Target, a chemotaxis protein from Jeotgalibacillus (possibly a single domain): MDNSQKYVIFTSGSEEYAVKIESVLSIEKNEAISPIPHLPDYMLGITNVRGDLLPVLDYEKILGQRTGNEMNHANILVLKTDNLILALRVKEAREILSLSDSSIKEMGLIAYSKANYITGIAQVENRLITLVDPAKMANSLEGMKEVVTYIDKLKTETNAAL

Starting nanobody, numbered sequentially along the chain: QVQLVESGGGLVQAGGSLRLSCAASERIFSFNAMGWFRQAPGKEREFVAAISWDGDSTDYADSVKGRFTISRDNNKNTISLQMNSLKPEDTAVYYCAASIFADDTLRESSASHWGQGTQVTVSS

The predicted pose of the binder on its target:
């Protein structure tokens, strides 16, 4: 039996990244984000996806790569993580690839302490694609517990007003 | 992880009707473009019907137009396919499919998720 899994490929800057497709609920075009003051730098605000309020996290800010605040962020990945469903803003996400276990080089201890959410690198022809675990990514973010609490409060207040 | 589960297949006489259902395991996912494909023995899988995330747009294969109706029930996270005036040539395994690209038109090449299939057999 085939040991391949499907991944959603997305970009940040000129680099390619992948998340397992089972973590992705939808890929949306970049939508209006309602900014909220005093949130961590990586959190852009809140968006409404089909009636659900989701926190929007900026992937480039999570990476610590200040590649820009430009208008070329085309997509939002709606991701299921351990504690919440979140929206991840990325440059572009248009491709699904099946990646075999043999094409994946797992990250060893070299990157363990600094970026444990990066789980490996896949080489596909001339492409190097960095694999990301979105649950580990969310768990690694300082302030994320306060974000979860805030979103839960917003959902309760919004449902009560409706 | 998201799963698609079909139900409602079976054996029916020509001219009869069946209603297929497909349930998505996550609410947000059930708002993606979803639809139905079918595969008869020895043939390639073919498109049957699709419905957009908001239900405003539907598309049908020419062979089923006027006989089949796709619909969406967002309260139950399901889509359905009402199949009327069934013919022996409608005999196939019917697969539910979905795209994770929210504003996409469902095509076989863009389908990211597939159900296990449900058998429909139309006897003459």
């Amino acid at each position: 039996m085939d040991n391949s899994q499907k991944y959603v490929i997305f970009t940040s800057g000129s680099e390619e990244y992948a998340v397992k497709i089972e973590s992705v609920l939808s890929i949306e075009k970049n939508e209006a984000i309602s900014p909220i003051p005093h949130l961590p730098d990586y959190m852009l605000g809140i968006t409404n996806v089909r009636g659900d309020l989701l926190p929007v996290l900026d992937y480039e800010k999570i990476l610590g790569q200040r590649t820009g605040n430009e208008m070329n962020h085309a997509n939002i990945l709606v991701l299921k993580t351990d504690n919440l469903i979140l929206a991840l803003r990325v440059k572009e996400a248009r491709e699904i690839l099946s990646l075999s276990d043999s094409s994946i080089k797992e990250m060893g201890l070299i990157a363990y302490s600094k970026a444990n959410y990066i789980t490996g690198i896949a080489q596909v022809e001339n492409r190097l694609i960095t694999l990301v675990d979105p649950a580990k990514m969310a768990n690694s973010l300082e302030g994320m517990k306060e974000v979860v609490t805030y979103i839960d409060k917003l959902k309760t207040e919004t449902n009560a007003a409706l | 992880q998201v799963q698609l589960v079909e139900s409602g297949g079976g054996l029916v006489q020509a001219g009869g009707s069946l209603r297929l259902s497909c349930a998505a395991s996550e609410r947000i996912f059930s708002f993606n473009a979803m639809g139905w494909f079918r595969q008869a023995p020895g043939k390639e899988r073919e498109f049957v019907a699709a419905i957009s995330w908001d239900g405003d747009s539907t598309d049908y294969a020419d062979s089923v137009k006027g006989r089949f109706t796709i619909s969406r029930d967002n309260n139950k996270n399901t889509i359905s396919l009402q199949m009327n005036s069934l013919k022996p040539e409608d005999t196939a395994v019917y697969y539910c499919a979905a795209s994770i690209f929210a504003d996409d038109t469902l095509r076989e090449s863009s389908a990211s998720h597939w159900g296990q299939g449900t058998q429909v057999t139309v006897s003459s």

All structures and effects on binding here are computed predictions, not measurements.

## Candidate 1

What does N32->R/I100->T/S112->D do to the starting nanobody?

Prediction: Affinity falls sharply, and no reliable pose emerges. Originally, binder N32 in CDR1 hydrogen-bonds to the backbone of target L25. In CDR3, I100 rests against target I21, V24 and I27, while S112 only grazes the target. Polar threonine may suit that greasy patch poorly, but the three changes cannot be separated.

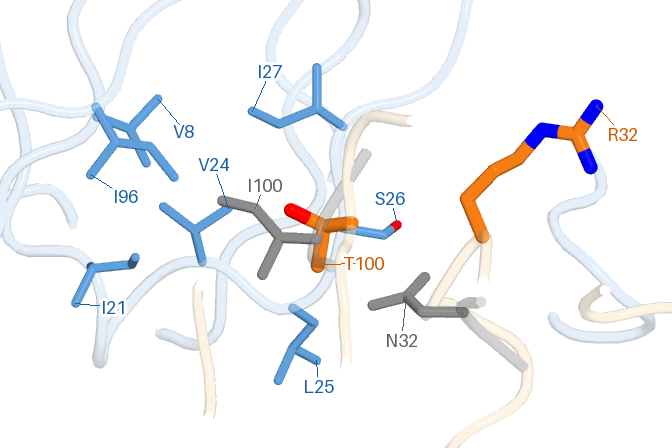
I100->T and N32->R overlaid on the earlier pose near target I21, L25 and I27, with old side chains gray, new ones orange and target residues blue. These views use one predicted model apiece and draw its polar contacts as dashes; a bond that most other predictions lack is treated as absent in the text.

## Candidate 2

How does I100->Y/F101->Q fare in CDR3?

Prediction: The candidate ranks far worse, with its placement uncertain. Binder F101 normally lies against target I27, R94 and I96. Glutamine gives up that aromatic surface, and tyrosine may crowd the neighboring site.

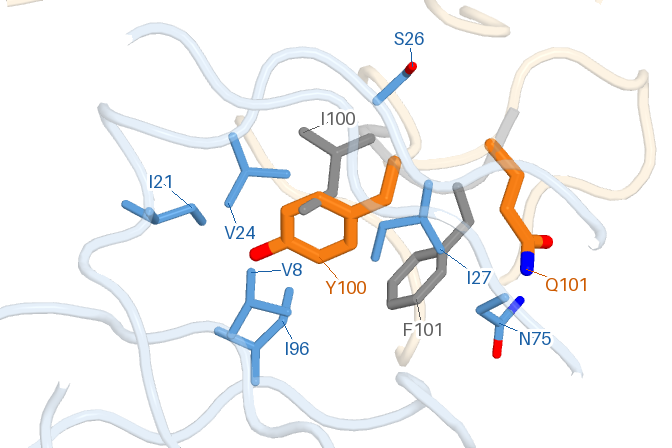
I100->Y/F101->Q with target I21, V24, I27 and I96.

## Candidate 3

What about N32->Y/I100->T/S112->D?

Prediction: A much weaker binder is expected, again without a dependable pose. Only position 32 differs from candidate 1, which casts suspicion on the shared changes, although both replacements for N32 could also be harmful.

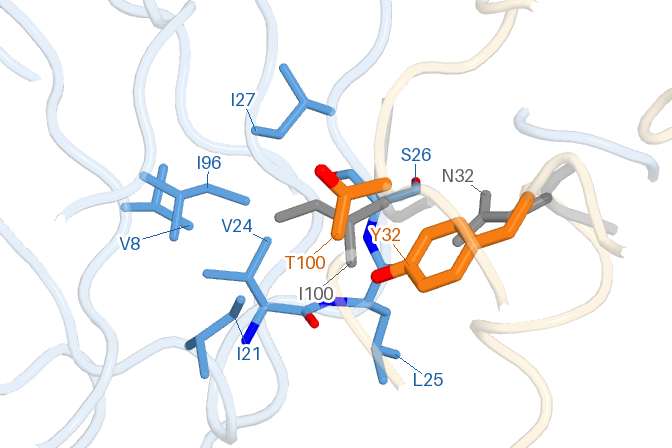
I100->T and N32->Y overlaid on the earlier pose near target I21, L25 and I27.

## Candidate 4

What follows from D54->S/I100->L/S112->D?

Prediction: These changes strongly destabilize the modelled complex, leaving the pose unresolved. Binder D54 in CDR2 had no consistent contact to lose. Leucine keeps position 100 hydrophobic, so its different branching or the new charge at 112 may be responsible.

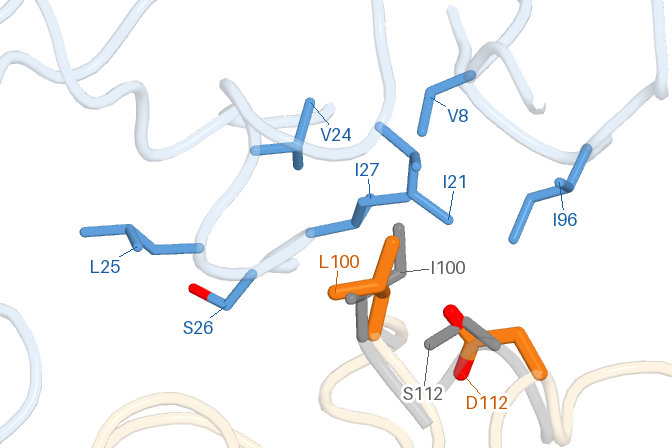
I100->L and S112->D with target I21, V24, I27 and I96.

## Candidate 5

Where does S52->R/D103->Y rank?

Prediction: It ranks better and becomes the working design. In CDR3, D103 only brushed target K29, whereas tyrosine lies against target I27, E28, K29 and N75 and hydrogen-bonds to the backbone of A93. Binder R27 also gains a hydrogen bond to the target L25 backbone, and binder N32 one to target S26.

Position 52 in CDR2 makes no lasting contact before or after. Tyrosine's broader reach is therefore the likelier explanation, though it is not tested alone.

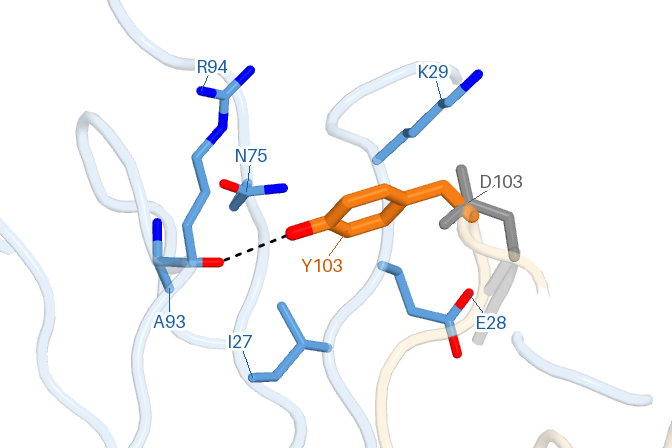
D103->Y with target I27, E28, K29, N75 and A93.

## Candidate 6

What happens with I28->E/F29->M/Y103->H?

Prediction: Affinity rises, and this becomes the working design, retaining R52. In CDR1, glutamate keeps isoleucine's packing against target K80 and I85 and adds a salt bridge to K80. Methionine retains phenylalanine's contacts with target L25 and V49 but gives up S26 and R50. Histidine packs only against target K29, so tyrosine's wider contacts appear dispensable here.

Elsewhere, binder I100 gains target L25 and binder Q1 reaches target E22, while binder N32 loses its bond to target S26. The new charge pair plausibly helps, but no change can take sole credit.

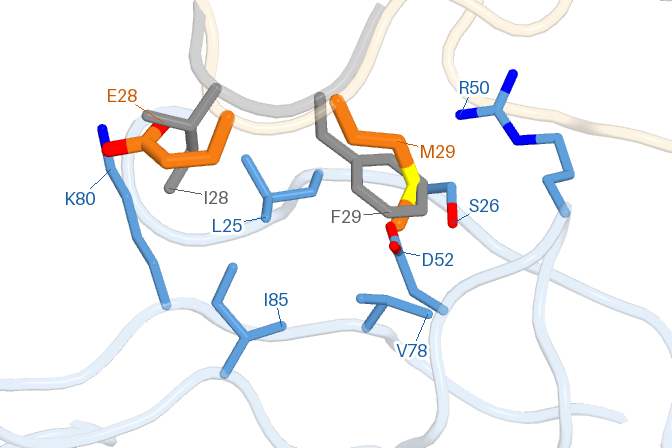
F29->M and I28->E with target L25, K80 and I85.

## Candidate 7

How does M29->Q/I100->M/H103->F compare with the working design?

Prediction: It is expected to bind much more weakly. Glutamine trades packing on target L25 and V49 for hydrogen bonds to the V24 and L25 backbone. M100 keeps the backbone pairing with target I27 but loses L25 and S26, and position 103 moves from target K29 to R94. Binder R27 also releases target L25. New polar contacts apparently fail to make up for the lost packing.

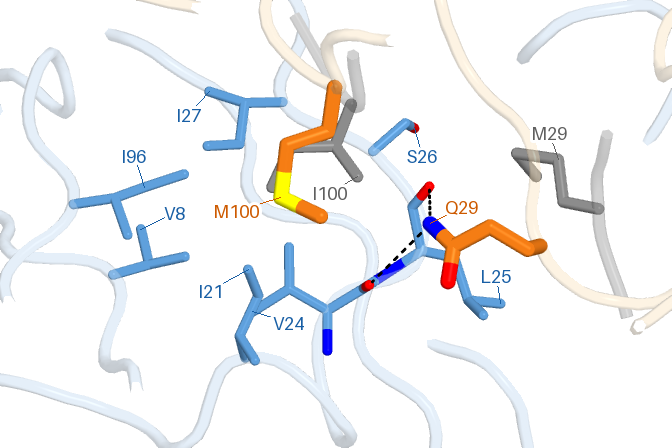
I100->M and M29->Q with target I21, V24, L25 and I27.

## Candidate 8

What is the effect of S112->A/H113->K, late in CDR3?

Prediction: The pair is very damaging, and the pose shifts. In the working design, S112 hydrogen-bonds through its backbone to target K6, and H113 rests on target I21. Now alanine touches I21 while lysine bonds to the target V24 backbone. Far along the interface, binder E28 loses its salt bridge to target K80, suggesting that these positions help orient the whole nanobody.

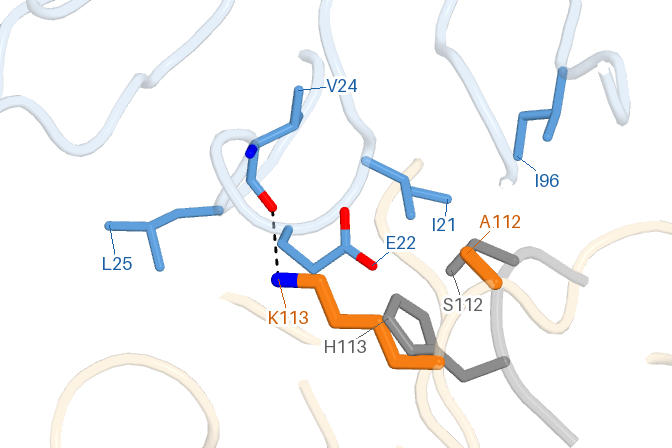
S112->A/H113->K with target I21, E22 and V24.

## Candidate 9

What comes of I100->T/A102->F?

Prediction: Affinity drops steeply, and the nanobody cannot be placed with confidence. Binder I100 and A102 both normally pair with the backbone of target I27, and alanine also touches target E28. A bulky ring could obstruct this close approach, while threonine offers less hydrophobic surface than isoleucine.

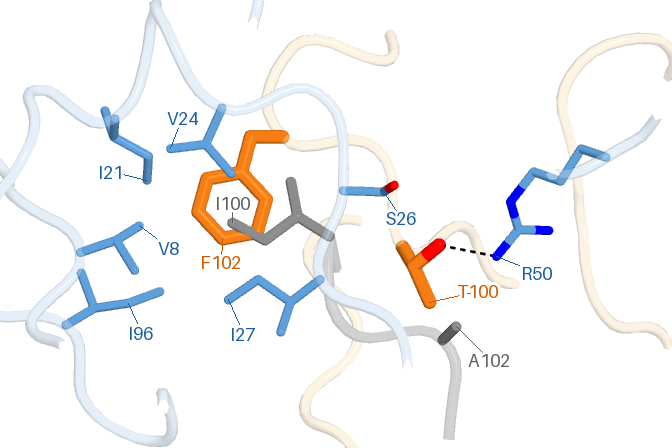
I100->T/A102->F with target I21, V24, S26 and I27.

## Candidate 10

How does the complex respond to R27->M/I100->L?

Prediction: It is greatly destabilized. Binder R27 packed against target L25 and bonded to its backbone, but methionine lacks arginine's side-chain donors and finds no stable contact. Leucine preserves the pairing with target I27 yet loses L25 and S26. Both changes loosen the hold around L25, which may explain the decline.

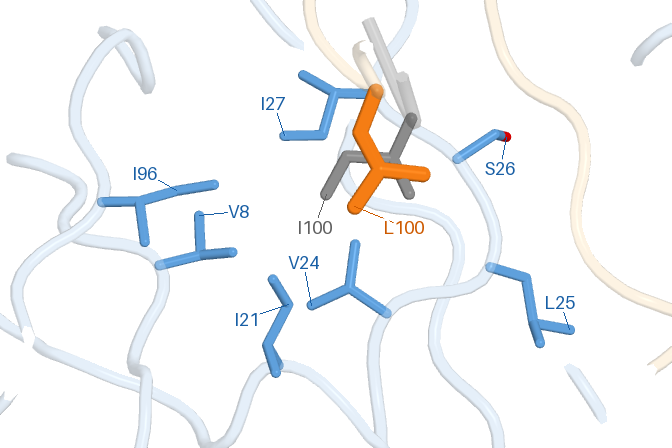
I100->L with target I21, V24, L25, S26 and I27.

## Candidate 11

What does S30->D/I100->W/F101->W bring?

Prediction: The candidate ranks much worse and has no trustworthy pose. Binder S30 in CDR1 had bonded through its backbone to target R50. Aspartate might complement that arginine, but adjacent tryptophans may be too large for the surface around target I27.

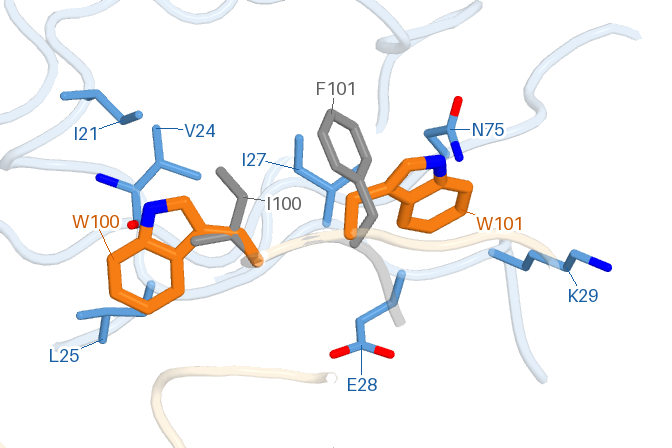
I100->W and F101->W overlaid on the earlier pose near target I21, V24 and I27.

## Candidate 12

How does E28->Y/N32->Q in CDR1 turn out?

Prediction: Affinity falls a long way. Tyrosine merely skims target L25, giving up the K80 salt bridge and I85 packing. Glutamine keeps asparagine's hydrogen bond to target R50 and adds bonds to target E28 and the I27 backbone. These gains seem insufficient, especially as binder R27 loses target L25 and binder M29 loses target V49.

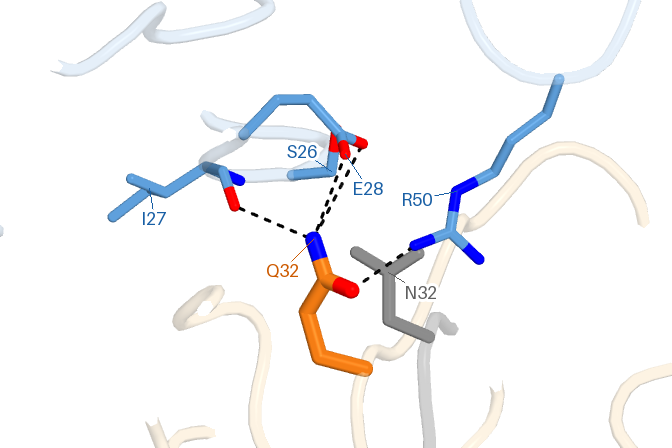
N32->Q with target I27, E28 and R50.

## Candidate 13

What should we expect from S30->Y/N32->L/H103->R?

Prediction: A far weaker binder. Tyrosine replaces serine's backbone bond to target R50 with broad packing, including target L25, V49 and V78, and hydrogen bonds to D52 and the L25 backbone. However, leucine only packs on target R50, where asparagine made a hydrogen bond. R103 leaves target K29 and bonds to the R94 backbone, bringing like charges together. That repulsion, along with binder R27 losing target L25, may outweigh the added surface.

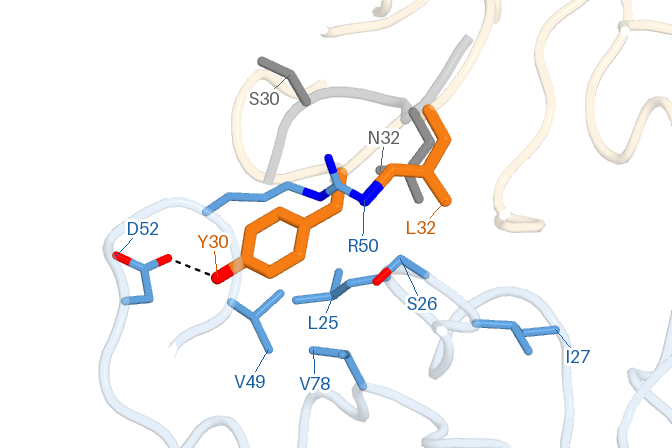
S30->Y and N32->L with target L25, V49, R50 and D52.

## Candidate 14

What results from F101->N/S112->N?

Prediction: The changes are highly damaging, and the binding arrangement is uncertain. Small, polar asparagine is probably a poor substitute for a ring against target I27 and I96. The change at 112, beside target K6, may contribute too.

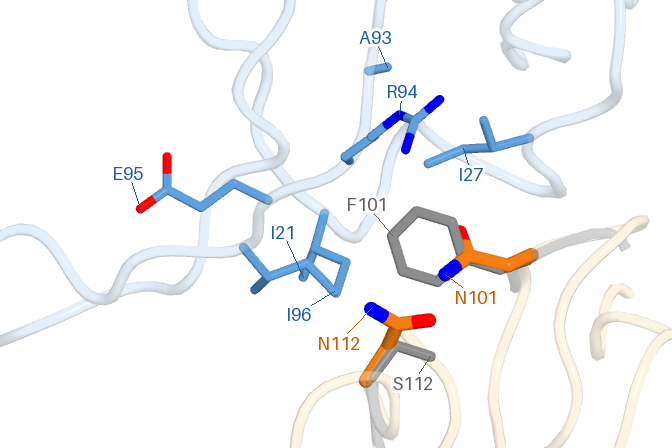
F101->N/S112->N overlaid on the earlier pose near target I21, I27, R94 and I96.

## Candidate 15

How does N32->D/F101->I perform?

Prediction: It ranks far below the working design. Aspartate turns the hydrogen bond with target R50 into a salt bridge, and isoleucine touches the same target residues as phenylalanine. These local contacts do not explain the result, though binder R27 loses target L25 and binder Q1 loses target E22.

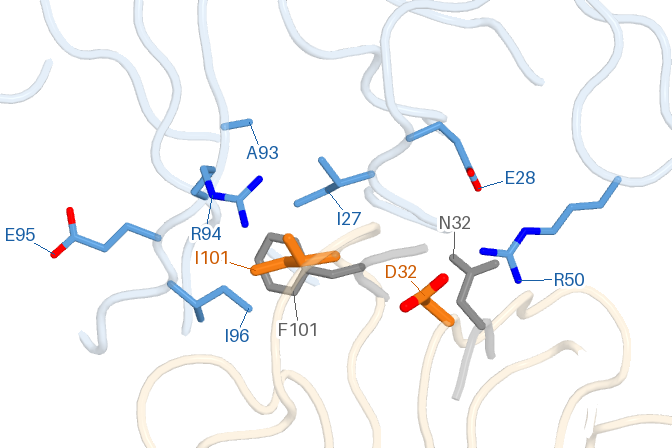
F101->I and N32->D with target I27, R50, R94 and I96.

## Candidate 16

And F101->L/S112->G?

Prediction: The complex is markedly destabilized. Leucine keeps target R94 and I96 but misses I27, while flexible glycine loses the bond to target K6. Binder S30 and N32 gain bonds to the target backbone, but binder R27 again lets go of target L25. Either change could be loosening the fit.

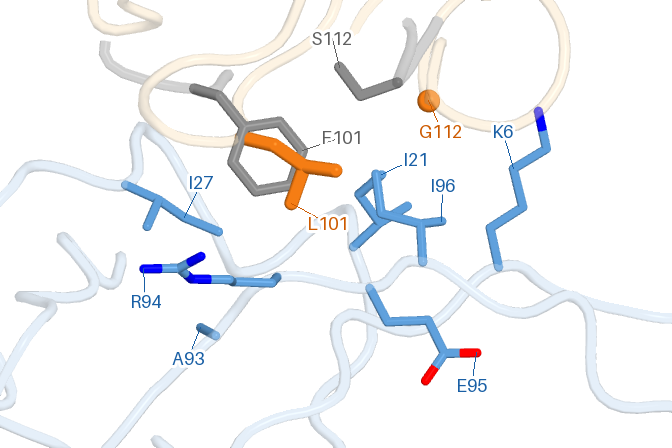
F101->L/S112->G with target K6, I27, R94 and I96.

## What this target wants

Candidate 6 is the best overall, carrying I28->E/F29->M/S52->R/D103->H. It has a confidently modelled interface and is expected to be a much stronger binder than the start.

Final sequence: QVQLVESGGGLVQAGGSLRLSCAASEREMSFNAMGWFRQAPGKEREFVAAIRWDGDSTDYADSVKGRFTISRDNNKNTISLQMNSLKPEDTAVYYCAASIFAHDTLRESSASHWGQGTQVTVSS

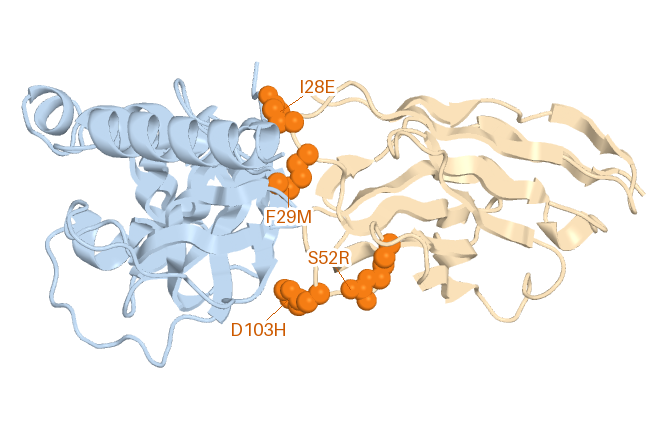
The final complex, with the target pale blue, the binder pale orange and the side chains that differ from the start as orange spheres.

The predictions favor a CDR3 that pairs its backbone with target I27, with isoleucine at 100 against target I21 through I27, phenylalanine at 101 against target I27, R94 and I96, and a small alanine at 102. Binder S112 and H113 sit alongside, at target K6 and I21. At 103, histidine or tyrosine beside target K29 appears to suit.

In CDR1, they favor arginine at 27 holding target L25, an acid at 28 facing target K80, and a hydrophobic side chain at 29 against target L25 and V49. Binder S30 and N32, with W53 from CDR2, engage target R50.

They argue against polar, bulkier or even similar hydrophobic replacements at 100 and 101, a positive charge near target R94, and new contacts that cost binder R27 its hold on target L25. Because every candidate combines changes, these preferences for individual positions remain inferences.